Client: My target is an exonuclease domain-containing protein, or possibly one domain of it.

Target sequence: MRDLCILDTETLGTSNTAPTWEFAAVRRFADGSPDDSTEFFIRHDPSLADPDLPESFLADYRDRYTADDALDEQSAAAMIHLVTRGAELVICNTVFDEPRLAAFLRSNGIEPEWHYHPWDIASVALGFVCGRDGSPPTFPWKSDQLADAAGVPTAEYRRHTAMGDVLWTLAQWDSIVGRNVS

The starting design is a 65-residue minibinder: MARAINLTHDEARNLIQYLVERFPNLRASDFRLVSGSADDVRFAASDRMSRSVQDAIARFAERRR

Here is the predicted structure of the unmutated complex.
């Protein structure tokens, strides 16, 4: 089995040009070494924020981001490469984060080296719930509902912070895959 | 607690890339970026970091002078 890298980003919108301003990850080693974690802010141009960014996300950004604690893009790209190289990625909504991170690394001169098949935790949770219960959850469903149904109480996590979402995602992986879950 | 080295952002980037290229088993916890400013980043090394990584950081710091 390869190492896993559970990761999340916070962005100033969902458009392709919205900046990423926060990154977090936990690397889980196949050899059983203790998990390794990192989190940081990323310098960006705030004028590139989506014009329709919800106020709650903008308020959180204003409350938490400071350029004094942030890495420039080149340093952030190197750190992301460090924690993701050779790993299988585990992400909530892989189609959002994975291509944005790939573009971010490439724009900074780094070719991504993570495994080509990322795991979307919401899809993993859906499959688990369907298999366990014999039927799907009522549509439309949300990732919070799937996590709760998979035995992970979403209310215990700082949702919409990068590290909070990483820990929430990791807890779902552990609950579903069954490795040392308590 | 690990010692901190005060670096410009360009220097921190170069150090991180240098270490990443030379140490395939490097972990994020082998060093930390601590508080900084718009122009500077503090780069802290762990005392438990391997000697070869520590030596590489020391050589980098000497060369930037």
């Amino acid at each position: 089995m390869r190492d896993l890298c559970i990761l999340d980003t916070e962005t100033l919108g969902t458009s392709n040009t919205a900046p990423t301003w926060e990154f977090a990850a936990v690397r889980r080693f196949a050899d059983g070494s203790p998990d390794d974690s990192t989190e940081f802010f990323i310098r960006h141009d705030p004028s590139l924020a989506d014009p329709d960014l919800p106020e709650s996300f903008l308020a959180d950004y204003r409350d938490r981001y400071t350029a004094d604690d942030a890495l420039d893009e080149q340093s952030a790209a190197a750190m992301i490469h460090l924690v993701t190289r050779g790993a299988e990625l585990v992400i909530c909504n892989t189609v959002f984060d994975e291509p944005r991170l790939a573009a971010f690394l490439r724009s900074n001169g780094i070719e991504p080296e993570w495994h080509y098949h990322p795991w979307d935790i919401a899809s993993v949770a859906l499959g688990f719930v369907c298999g366990r219960d014999g039927s799907p959850p009522t549509f439309p469903w949300k990732s919070d509902q799937l996590a709760d149904a998979a035995g992970v109480p979403t209310a215990e996590y700082r949702r919409h912070t990068a590290m909070g979402d990483v820990l929430w995602t990791l807890a779902q992986w552990d609950s579903i895959v069954g490795r040392n879950v308590s | 607690m690990a010692r901190a080295i005060n670096l410009t952002h360009d220097e921190a980037r170069n150090l991180i890339q240098y270490l990443v290229e030379r140490f395939p088993n490097l972990r994020a916890s082998d060093f930390r970026l601590v508080s900084g400013s718009a122009d500077d980043v503090r780069f802290a090394a762990s005392d438990r970091m391997s000697r070869s990584v520590q030596d590489a950081i020391a050589r980098f710091a000497e060369r930037r002078r």

What is the site like?

Consultant: It centres on a target helix bearing Q74, S75, A78, M79, H81 and L82. Around it lie a strand carrying D36 and T38, and loops carrying R43, L71, D72 and R85. Everything I say about structures and binding rests on computational prediction, with nothing measured. Each variant is compared with its parent, the best design up to that point.

Client: Binder L33, on the second strand, packs against target L71. Does L33Q compromise predicted binding relative to the parent?

Consultant: Yes, it compromises it. The variant has no reliable pose, so its contacts are unknown. A polar amide probably makes a poor partner for the target's leucine.

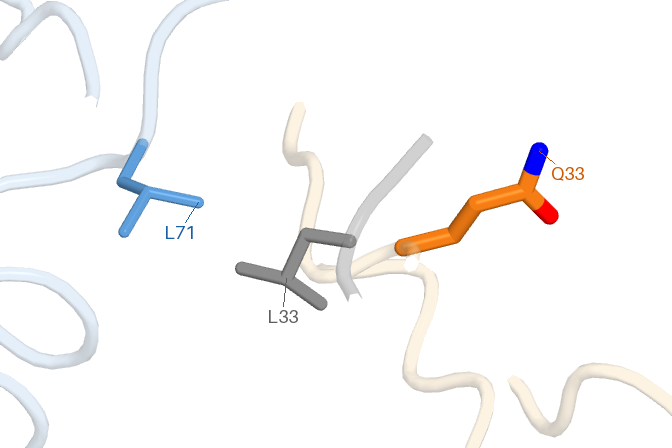
L33Q beside target L71, with the old side chain gray, the new one orange and target residues blue. In every panel, a dashed line is a polar contact in that particular model; the text counts only contacts that most of the models share.

Client: Binder A28, in a loop, touches target T38 and hydrogen-bonds through its backbone to target D36. Does modelled binding survive A28L intact?

Consultant: No, it weakens, and the binder's placement becomes uncertain. Leucine may be too large where the backbone comes so close to the target's strand.

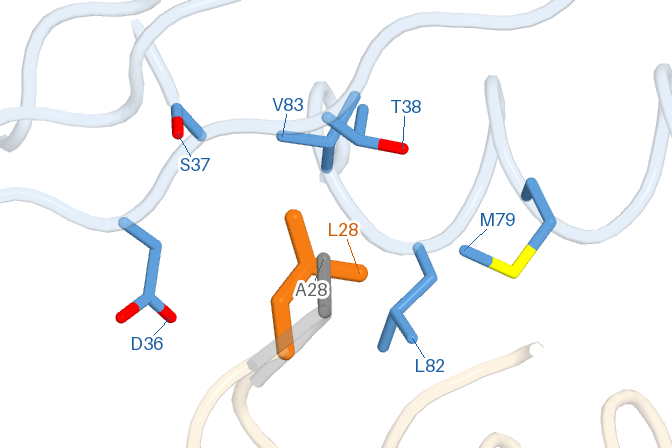
A28L with target D36, T38, M79 and L82.

Client: On the binder's first helix, H9 hydrogen-bonds to target R43 and packs against it and D72, while D10 sits near that like-charged D72. Binder loop residue R27 touches target F29 and hydrogen-bonds to S33. Is predicted binding preserved, improved or reduced following H9F, D10K and R27N?

Consultant: Reduced, with no dependable pose. Any relief of charge repulsion at binder position 10 is not enough, and the loss cannot be assigned to a single mutation.

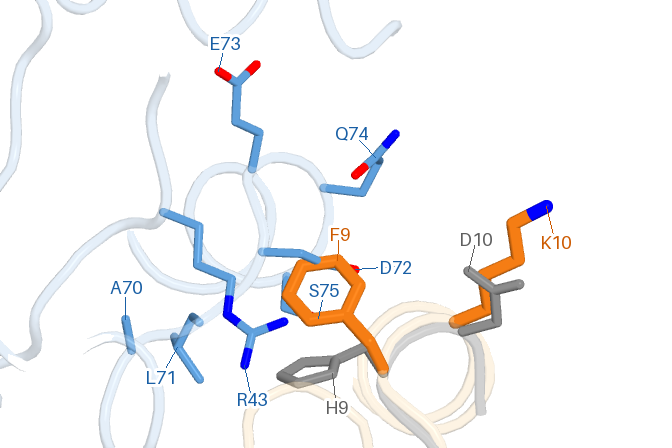
H9F and D10K laid onto the parent's pose, near target R43, D72 and Q74.

Client: Binder loop residue L26 packs on target L82, R27 meets target F29 and S33, and the backbone of binder S37 bonds to target R43. Is the L26W, R27F, S37H variant predicted to be better, worse or the same?

Consultant: Far worse, and no convincing complex emerges. The rings might crowd the interface or cost polar contacts, but their effects are inseparable here.

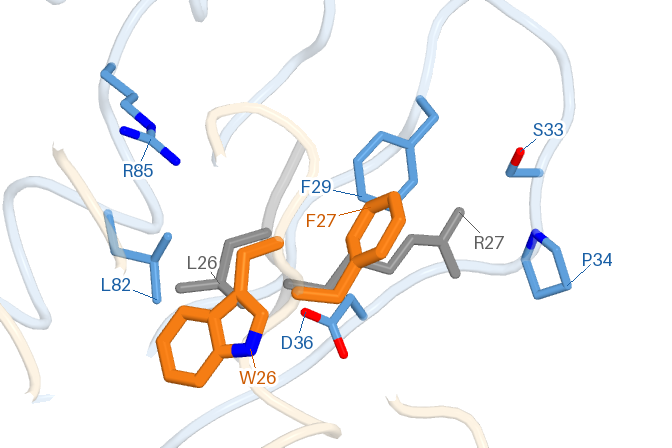
L26W and R27F laid onto the parent's pose, near target F29, S33 and L82.

Client: Binder S35, on the second strand, only grazes target D68 and D69. How does S35N affect the computed favourability of binding?

Consultant: It goes up. The asparagine hydrogen-bonds to the backbone of target A70, probably because its longer side chain spans a gap that serine cannot. S35N is carried forward.

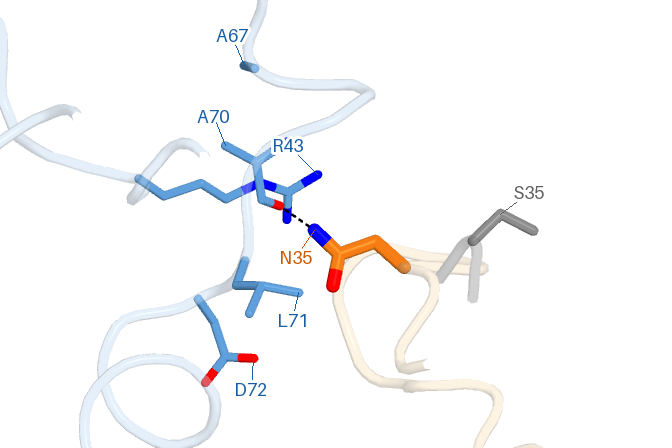
S35N near target R43, A67 and A70, with the old binder laid onto the new pose.

Client: In this parent, binder L33 rests on target M79. Would swapping to the L33A variant improve our hit in the predictions?

Consultant: No, it is a large setback. Alanine still touches target M79 and adds L71, while binder R27 gains a salt bridge to target D36 and binder A28 meets V83. However, the binder's first helix loses packing on target D72, A78 and L82. Leucine's bulk may help seat the whole binder.

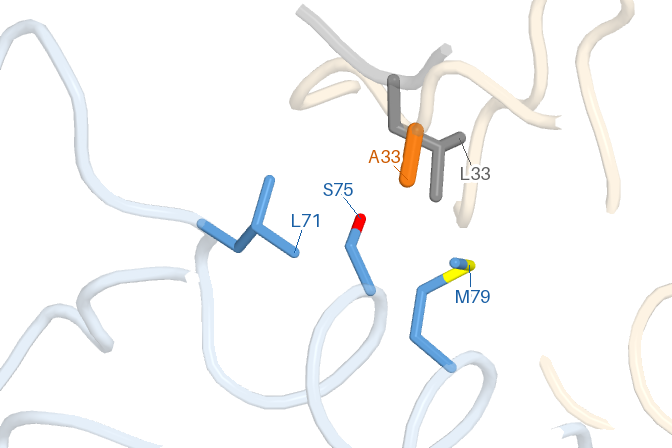
L33A with target L71, S75 and M79.

Client: Binder H9 now packs on target D72 and hydrogen-bonds to it. Does H9F alone compromise predicted binding?

Consultant: No, it is an improvement, and H9F joins the parent. Phenylalanine gives up the hydrogen bond but lies against both D72 and Q74 of the target, suggesting that covering this surface is worth more. The earlier loss with D10K and R27N hid a mutation that helps here.

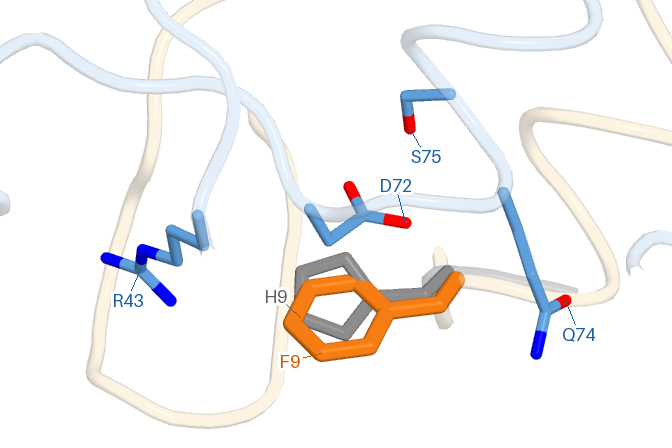
H9F with target R43, D72, Q74 and S75.

Client: Binder A28 still has its backbone bond to target D36 and its contact with T38. Does modelled binding survive A28V intact?

Consultant: No, it weakens greatly, leaving no trustworthy pose. Since leucine also does poorly, I infer that there is little room beyond alanine's methyl group.

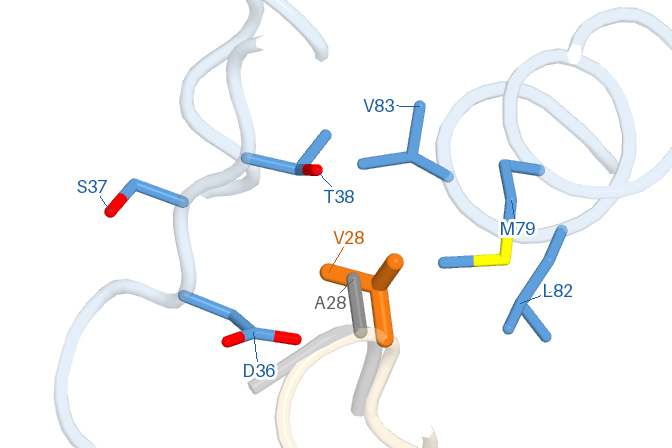
A28V with target D36, T38, L82 and V83.

Client: Binder V20, on the first helix, packs against target L82 and R85. Is predicted binding preserved, improved or reduced following V20A?

Consultant: Improved, so V20A stays. Alanine leaves target L82 but still touches R85 and forms a backbone hydrogen bond to it. Binder N25 gains a bond to target D31 and binder F31 packs on M79, though contacts from binder D10 and I16 drop away. The smaller side chain may let the helix settle more comfortably.

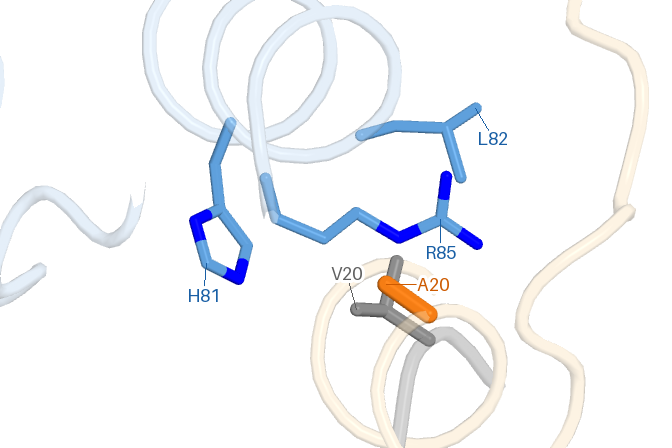
V20A with target H81, L82 and R85.

Client: Binder L33 now touches both L71 and M79 of the target. Is the L33I variant predicted to be better, worse or the same?

Consultant: Worse. Isoleucine keeps both partners, and binder N35 even gains contacts with target L71 and D72, so the contacts do not explain the loss. Leucine's shape may simply fit better in this parent.

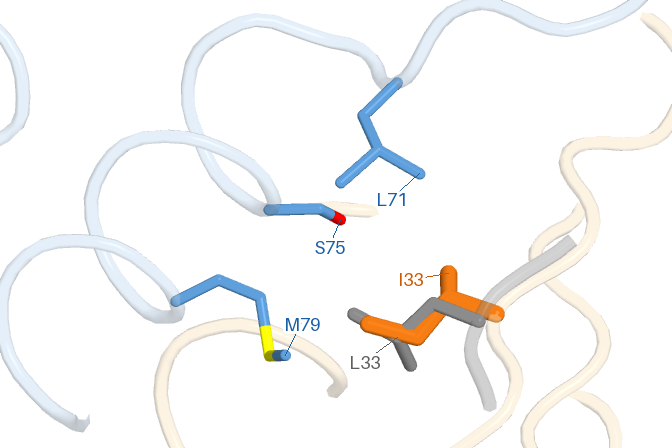
L33I with target L71, S75 and M79.

Client: Binder A12, on the first helix, just brushes target S75. How does A12T affect the computed favourability of binding?

Consultant: It is essentially unaffected, and the parent stays. Threonine packs on target S75 and binder N35 picks up target L71 and D72, but binder N25 loses its bond to target D31. These changes may cancel out.

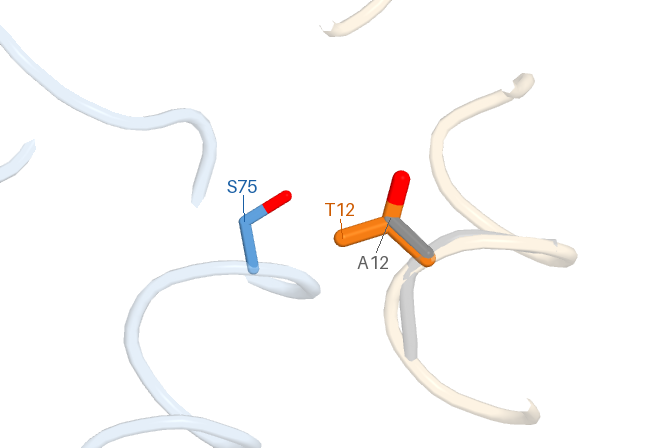
A12T beside target S75.

Client: Binder Q17, on the first helix, touches target I110. Binder R27 packs on target F29 and D36 and bonds to the backbone of P34 and D35, while binder S29 hydrogen-bonds to target D36. Would Q17E, R27P and S29E improve our hit in the predictions?

Consultant: No, they are a large setback, and the pose is unresolved. Proline cannot supply arginine's hydrogen bonds, and glutamate would face the like-charged target D36. Both are plausible causes, but neither is isolated.

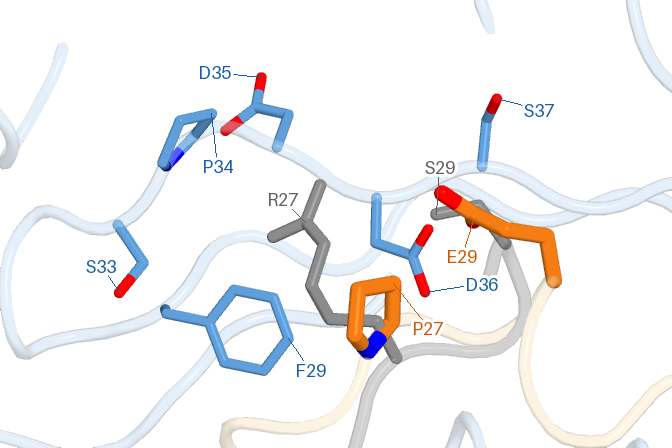
R27P and S29E laid onto the parent's pose, near target F29, P34, D35 and D36.

Client: Binder F9 lies on target D72 and Q74, L26 on target L82, and the binder's strand residue F31 on target M79 and L82. Do F9H, L26Q and F31Y compromise predicted binding?

Consultant: Yes, severely, with no credible arrangement of the complex. Histidine at position 9 allows a pose in earlier parents, so I suspect the polar groups brought toward the target's greasy M79 and L82, though the mutations come together.

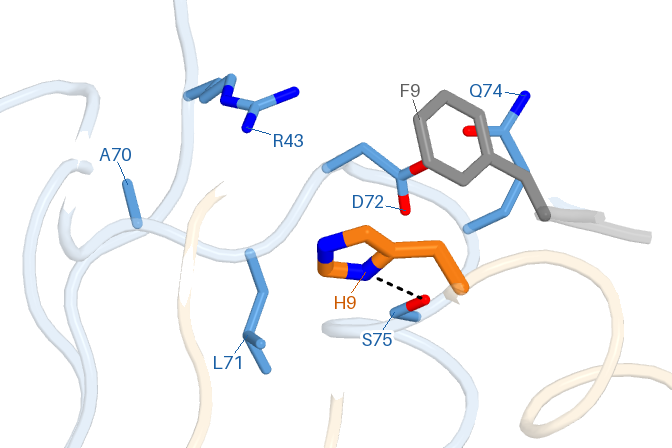
F9H with target R43, D72 and Q74.

Client: Binder F9 has those same contacts, D10 hydrogen-bonds to target Q74, and binder loop residue D47 has no steady partner. Does modelled binding survive F9K, D10E and D47A intact?

Consultant: Yes, about intact, and the parent is kept. Lysine packs on target D72 but sits near the like-charged R43, glutamate hardly reaches target Q74, and alanine makes no lasting contact. This end of the helix seems forgiving, although the mutations could offset one another.

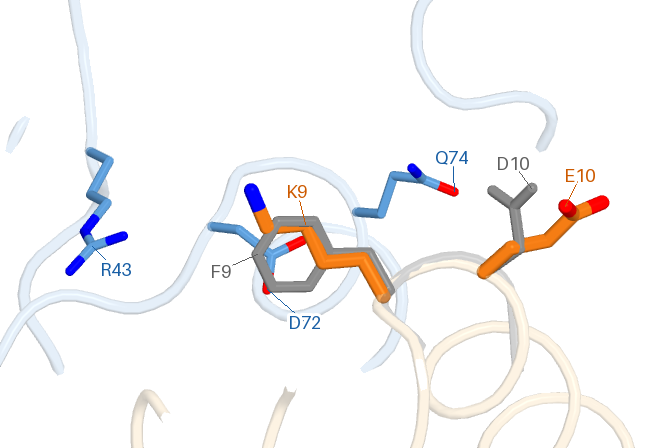
F9K and D10E with target R43, D72 and Q74.

Client: Binder R13, on the first helix, packs on target Q74, A78 and I110, and hydrogen-bonds to Q74 and the backbone of N108. Is predicted binding preserved, improved or reduced following R13F?

Consultant: Greatly reduced. Phenylalanine keeps the packing partners but loses the hydrogen bonds, and binder F9 comes off target Q74. The position apparently needs arginine's polar tip as well as its long hydrocarbon stem.

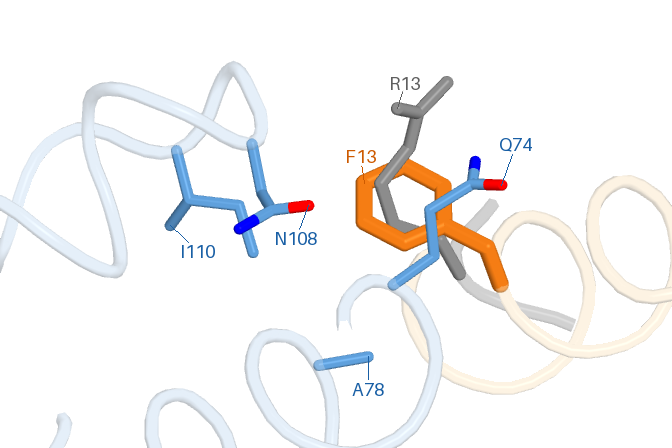
R13F with target Q74, A78, N108 and I110.

Client: Binder D10 bonds to target Q74, S29 to target D36, and L33 packs on target L71 and M79. Is the D10E, S29E, L33I variant predicted to be better, worse or the same?

Consultant: Far worse, and the binder adopts a different pose. Its I33 moves to target L82 and R85, its E10 skims target D36, and its E29 drifts toward target N108 and G109. Repulsion between binder E29 and target D36 could drive the move, but L33I also hurts on its own.

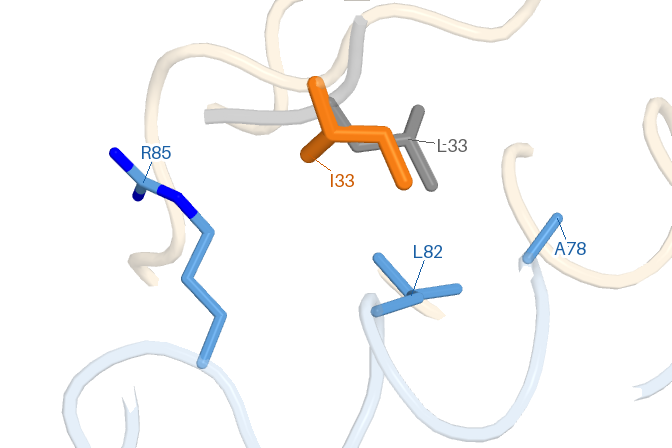
L33I near target A78, L82 and R85, with the old binder laid onto the new pose.

Client: Binder Q17 touches target I110, the backbone of binder loop residue P24 bonds to target R85, and binder V34 on the second strand has no steady contact. How do Q17V, P24D and V34A affect the computed favourability of binding?

Consultant: It goes up, and all three are carried forward. Valine packs on target A78, H81 and I110, while binder D24 and A34 have no regular partners. Binder I16 regains target L82, and binder E21 bonds to target H81 and packs on R85, though binder A20 and F23 each give up a contact with R85. Valine's fit to that largely nonpolar patch is a plausible cause, but it is not tested alone.

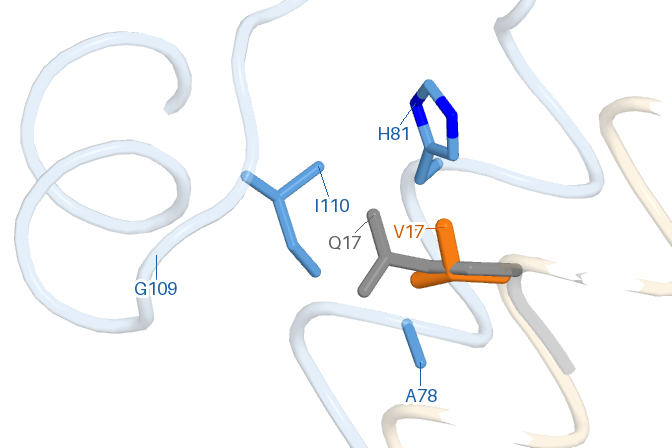
Q17V with target A78, H81 and I110.

Client: Binder F9 packs on target D72 and Q74, D10 bonds to target Q74, and L33 rests on target M79. Would F9P, D10T and L33I improve our hit in the predictions?

Consultant: No, it is a lateral change, so the parent stays. Proline keeps phenylalanine's partners, threonine keeps the hydrogen bond, and isoleucine touches target L71 as well as M79. The cost of L33I may depend on its surroundings or be offset here.

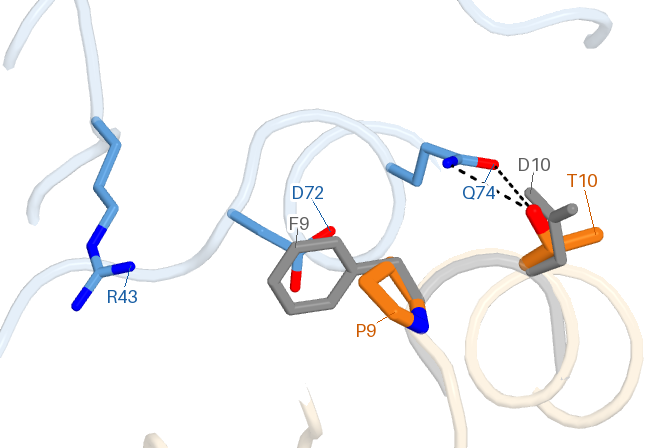
F9P and D10T with target R43, D72 and Q74.

Client: Which design is best overall?

Consultant: The one carrying H9F, Q17V, V20A, P24D, V34A and S35N. It is predicted to bind far better than the start, with a confidently modelled interface.

Final sequence: MARAINLTFDEARNLIVYLAERFDNLRASDFRLANGSADDVRFAASDRMSRSVQDAIARFAERRR

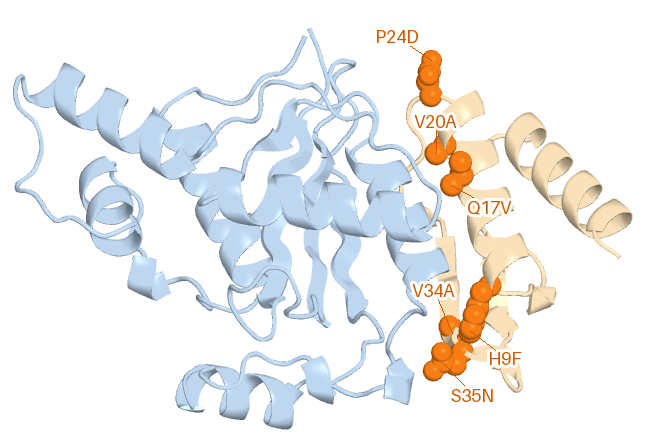
The final complex, with the target pale blue, the binder pale orange and side chains that differ from the start as orange spheres.

Client: What does this target want from a binder?

Consultant: The predictions favor nonpolar cover for target A78, M79, L82 and I110, supplied by binder I16, V17, L26, F31 and L33, with a small alanine at position 20. Around that core they favor hydrogen bonds: binder R13 to target Q74 and N108, binder N35 to target R43 and the backbone near A67, and the binder's R27, A28 and S29 to the target stretch ending at D36. Phenylalanine beats histidine at binder position 9, although positions 9, 10 and 12 accept alternatives without gain.

They disfavor enlarging binder A28, replacing R13 with phenylalanine, and making L33 small or polar, and even isoleucine there can cost. On weaker evidence, from combined mutations, they also argue against replacing binder R27, putting an acid at position 29, or adding polar groups at 26 and 31.